# A helical minibinder against Elongation factor 1-beta

The surface of Elongation factor 1-beta covered by this minibinder consists mostly of β-strands and their adjoining loops, with hydrophobic side chains lying alongside charged ones. The binder, 69 residues long, laid two helices across it.

Target sequence: MSQGSVATTFKIMPDSVETDLDQLEKEIKEKIKPSKLERIPIAFGLNAIVIVKVIDEKEGELDRITEEIKSIPGVREAEITNVARSW

Starting binder sequence: SFRRAVRIARFMVEIGVEQVMKQGGTREEIDAFLRRLANLFYPEDEELRERLLEELREIFERYKRAAEQ

Predicted starting complex, target first:
Amino acid sequence: MSQGSVATTFKIMPDSVETDLDQLEKEIKEKIKPSKLERIPIAFGLNAIVIVKVIDEKEGELDRITEEIKSIPGVREAEITNVARSW
Amino acid sequence: SFRRAVRIARFMVEIGVEQVMKQGGTREEIDAFLRRLANLFYPEDEELRERLLEELREIFERYKRAAEQ
């Protein structure tokens, strides 16, 4: 059976400009363990966090990880914006 | 999808309006904000990026008008 993985890009929106991004990034690293994490400044004190996580191609796994990200305090939304096969 | 990107970006536009109402912002700063949002979702697709930007401009003005009432 396929052992395929997908490199999934998530756009993570903090719930306010006051959200402690250092703490949020730390929790994302600990709980999600992404392969890449980048803070993207937007404007007016607002930032987004972009991560890449390699996820198994099994049913429900992308949804499970998405909900796990959204459960982290300070996360308003998480959106998958790119899925690429990873070998 | 494009509709989902608009939905999610709307939240960030609302924050942007709130900050402009509190501390001000020039039209150039607001435009740069909206362009960065559109670029966040479509960094490689100019057509979709510009379409999203047009939507965000309209949404921004709608929220700003509502906040002033």

Binder helix 1 ran from target E79 and E77, past M13 and L46, to F44, while helix 2 covered target K11, M13, A48 and the stretch from I42 to F44. Every structure and every effect on binding described here was computed, not measured. Each mutant was compared with the incumbent, the best design up to that point.

## 1. I8->A

The mutation I8->A, in helix 1, was predicted to be beneficial. Isoleucine had touched target M13, E77 and E79, whereas alanine reached only E79. Binder M12 gained a contact with target A48, and binder F41 one with target E79, although binder R4 lost its packing there. The smaller side chain may have let the helices settle more comfortably onto the strands. This mutant became the incumbent.

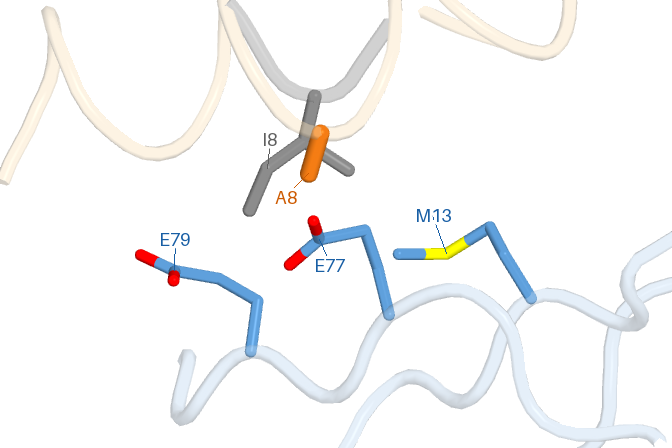
The I8->A mutation, with the old side chain in gray, the new one in orange, and target M13, E77 and E79 in blue. These views use one predicted model apiece and draw its polar contacts as dashes; the text follows the consensus of the predictions, so the two can differ.

## 2. L40->K

The L40->K mutant ranked far lower and was discarded. From helix 2, leucine had rested against target K11 and A48 while its backbone hydrogen-bonded to K11. With lysine, the binder could not be placed reliably on the target. A positive charge was probably ill suited to a partly hydrophobic site beside another lysine.

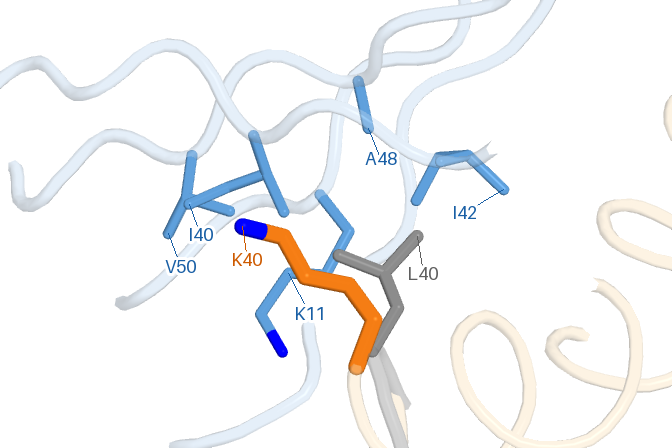
L40->K, with the mutant laid onto the incumbent's pose, among target K11, I40, I42, A48 and V50.

## 3. Q19->Y

Q19->Y was predicted to be neutral. Glutamine and tyrosine both leaned from helix 1 against target F44, so pairing that loop residue with another aromatic ring brought no evident advantage. The incumbent kept its glutamine.

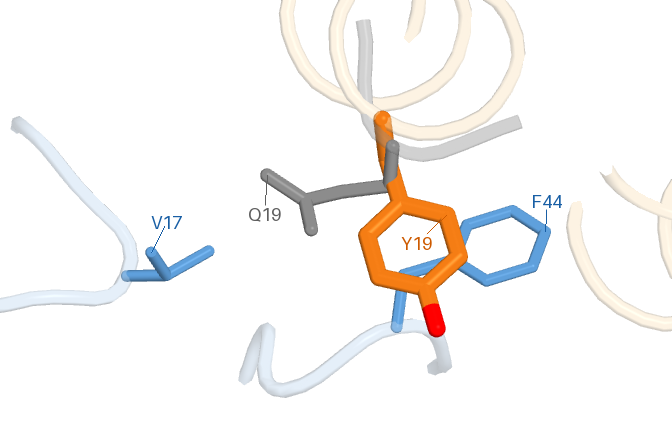
Q19->Y beside target V17 and F44.

## 4. F11->V

F11->V was predicted to strengthen binding and was carried forward. The phenylalanine on helix 1 had lain against target D15 and R76; valine kept R76 and exchanged D15 for E77. These neighbours are all charged, and a compact side chain may have fitted against their aliphatic stems better than a large ring did.

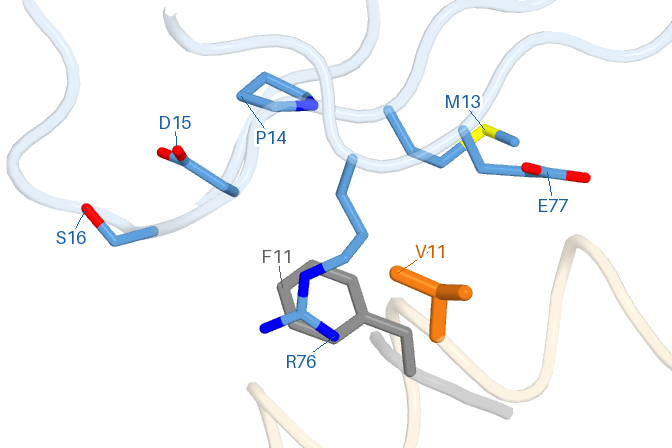
F11->V with target M13, P14, D15, S16, R76 and E77.

## 5. R4->E

The charge reversal R4->E was predicted to be deleterious. Arginine had met target E79 near the start of helix 1, and glutamate put a like charge close to that residue, making repulsion the likely cause. Binder F41 also lost contact with target K11. The incumbent stood.

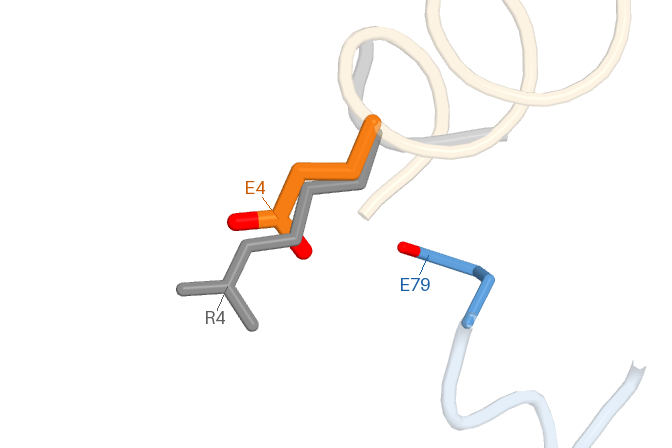
R4->E next to target E79.

## 6. A8->I

The reversion A8->I, now made alongside binder V11, ranked far lower. Isoleucine again reached target M13 and E77 as well as E79, but binder F41 lost its contacts with target K11 and T81. Together with the first mutant, this suggested that bulk at position 8 made local contacts at the expense of the seating of helix 2. Alanine was retained.

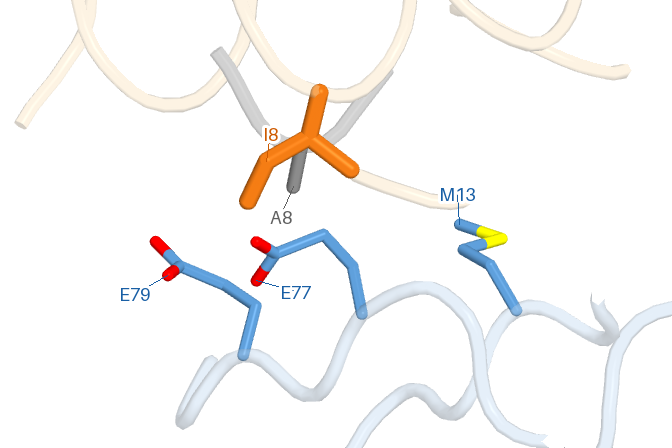
A8->I facing target M13, E77 and E79.

## 7. M12->E

M12->E was predicted to weaken binding greatly and was not kept. Methionine had extended from helix 1 into the hydrophobic patch of target M13, L46 and A48. The glutamate mutant yielded no dependable model of the complex, plausibly because a carboxylate is costly to strip of water and bury among nonpolar groups.

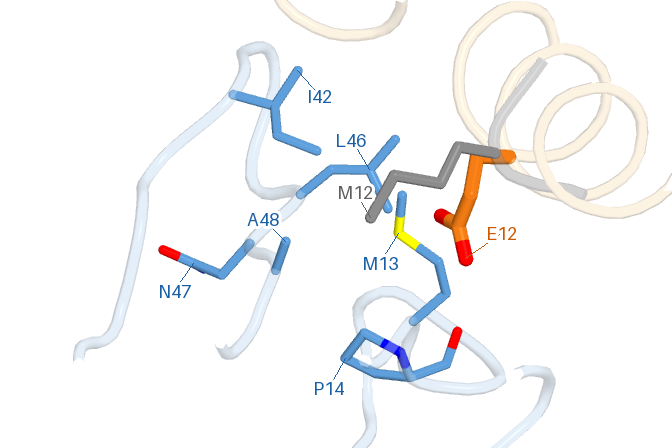
M12->E with target M13, P14, I42, L46, N47 and A48.

## 8. Q23->K

The Q23->K mutant ranked about level with the incumbent and did not replace it. Neither side chain at this helix 1 position made a lasting contact with the target, which probably explains why the added charge mattered so little.

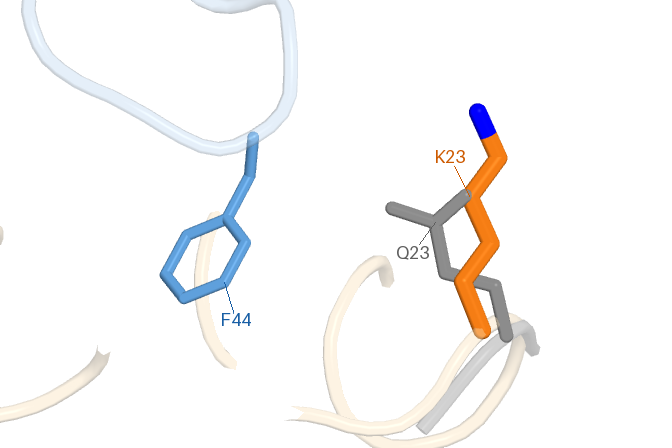
Q23->K shown with target F44.

## 9. R36->V

R36->V, in helix 2, ranked lower, and arginine stayed. Valine still touched target I42 but could not make the hydrogen bond that arginine had formed with its backbone. Binder A8 also parted from target E79, and binder F41 from target K11 and T81. The penalty may have come from the missing bond, the wider loosening, or both.

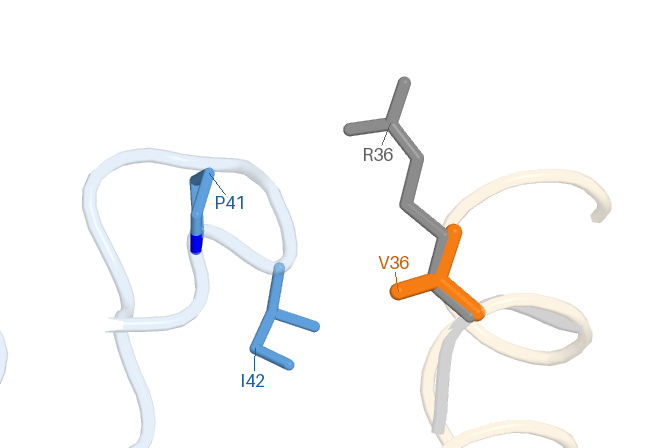
R36->V beside target P41 and I42.

## 10. R4->G

R4->G was predicted to be beneficial, and the mutant became the incumbent. Arginine had lain against target E79, which glycine only grazed, so the contacts did not explain the gain. Read with R4->E, the result suggested that a negative charge was unwelcome here but a positive one was unnecessary.

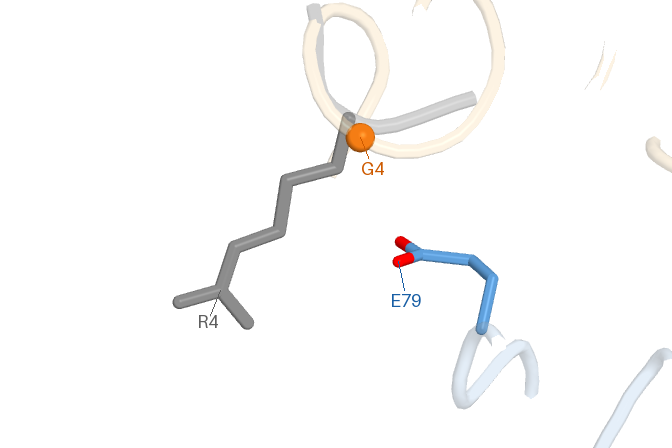
R4->G next to target E79.

## 11. M12->F

M12->F ranked higher and was adopted. Phenylalanine kept the methionine's contacts with target M13, L46 and A48 and added P14, I42 and N47, so the ring probably filled this largely nonpolar site more completely. Elsewhere, the backbone of binder S1 gained a hydrogen bond to target E79, and binder R7 and V11 came against target E77. Binder A8 lost touch with target E79, as did binder E29 with target F44.

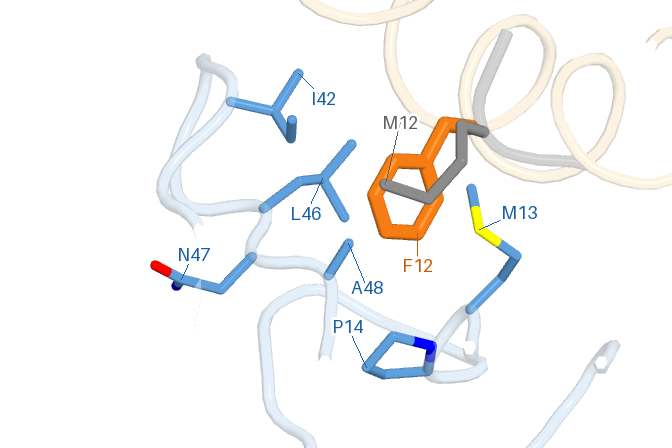
M12->F among target M13, P14, I42, L46, N47 and A48.

## 12. R36->I

R36->I was predicted to be neutral, leaving the incumbent unchanged. Both side chains rested on target I42, and in the mutant binder F33 also reached target L46. Arginine no longer made its hydrogen bond to the target backbone in this incumbent, so there may have been less to lose than with R36->V. Isoleucine's greater size could also have helped, but the differing backgrounds left the question open.

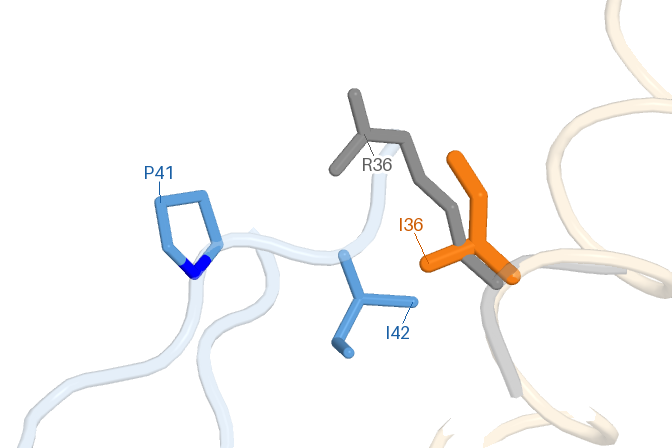
R36->I beside target P41 and I42.

## 13. R35->K

Predicted binding was essentially unchanged by R35->K, which was not carried forward. The exchange preserved the positive charge at a helix 2 position where neither residue engaged the target consistently.

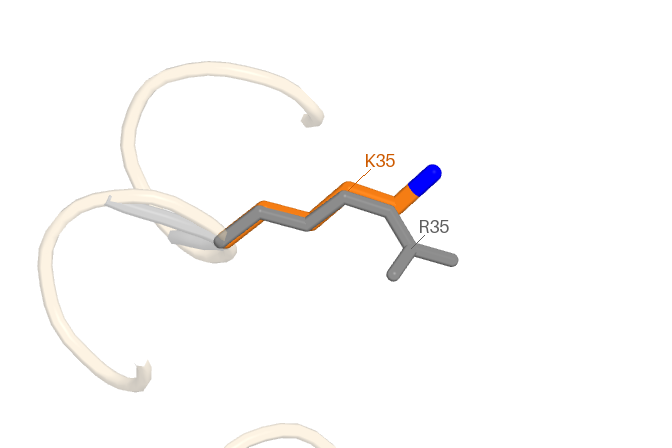
R35->K, with no target residue near enough to be drawn.

## 14. F33->W

F33->W was predicted to be strongly deleterious, and phenylalanine remained. Both rings reached from helix 2 to target I42, A43 and F44, so the contacts alone did not account for the loss. The larger indole may have fitted the same space with more strain.

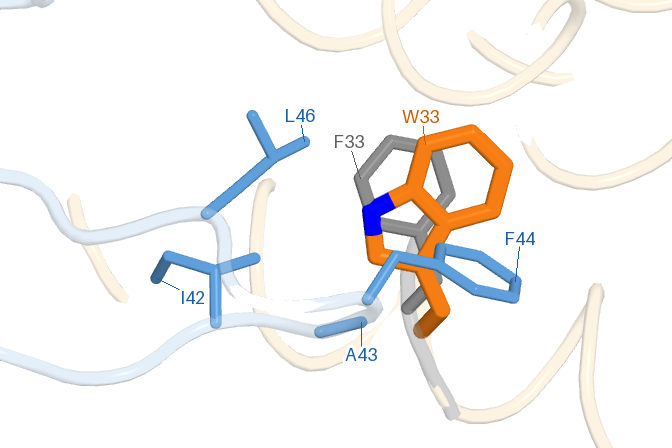
F33->W with target I42, A43, F44 and L46.

## 15. F41->W

The F41->W mutant ranked far lower and was set aside. From helix 2, phenylalanine had spanned target K11, M13, E79 and T81, of which tryptophan kept only M13. The backbone hydrogen bonds from binder S1 to target E79 and from binder L40 to target K11 disappeared, as did the contact of binder R7 with target E77. The bigger ring seems to have pushed this end of the interface out of place.

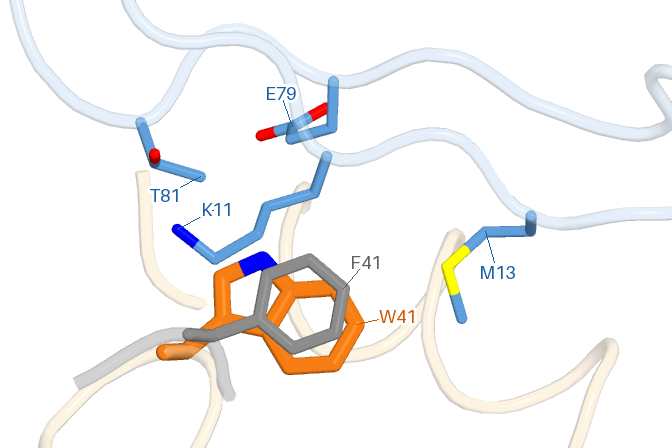
F41->W with target K11, M13, E79 and T81.

## 16. E14->Y

E14->Y had no appreciable effect on the ranking and was not adopted. It traded a charge on helix 1 for an aromatic ring, but neither side chain stayed in contact with the target.

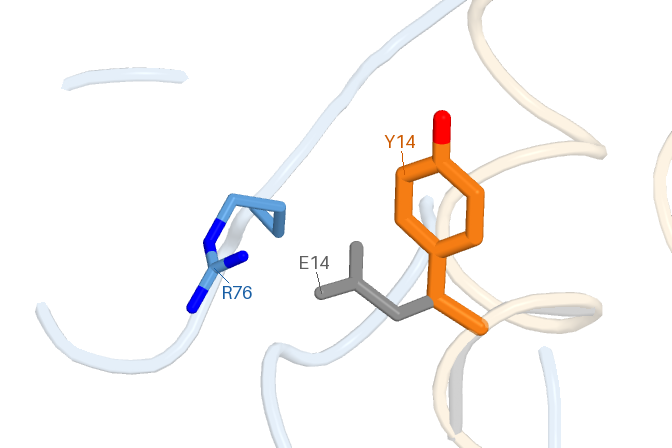
E14->Y shown with target R76.

## What the target wants from a binder

The best design combined R4->G, I8->A, F11->V and M12->F. It ranked far higher than the start, and its interface was predicted with confidence.

Final binder sequence: SFRGAVRAARVFVEIGVEQVMKQGGTREEIDAFLRRLANLFYPEDEELRERLLEELREIFERYKRAAEQ

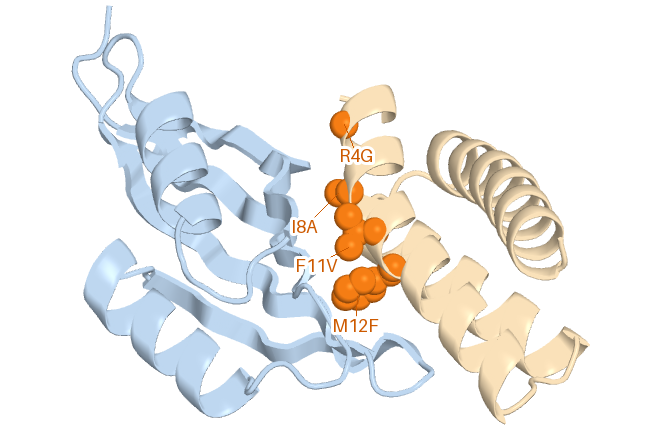
The final complex, with the target in pale blue, the binder in pale orange, and side chains that differ from the start as orange spheres.

The predictions favored a closely fitted hydrophobic centre. Binder F12 occupied the patch around target M13, I42, L46 and A48, with binder L40 beside it, hydrogen-bonded through its backbone to target K11. Binder F33 covered target I42 to F44, and binder F41 bridged target K11, M13, E79 and T81. Binder I15, Q19 and V20 extended the interface over target L46, V17 and F44, although only Q19 among them was varied.

Facing target R76, E77 and E79, the predictions preferred small binder residues: glycine at 4, alanine at 8 and valine at 11. Binder position 36 accepted arginine or isoleucine, and positions 14, 19, 23 and 35 were indifferent to the mutations tried. The binder features to avoid, by the same predictions, were glutamate at 12 or lysine at 40 in the nonpolar centre, an acid at 4, a bulky residue at 8, valine at 36, and tryptophan in place of phenylalanine at 33 or 41.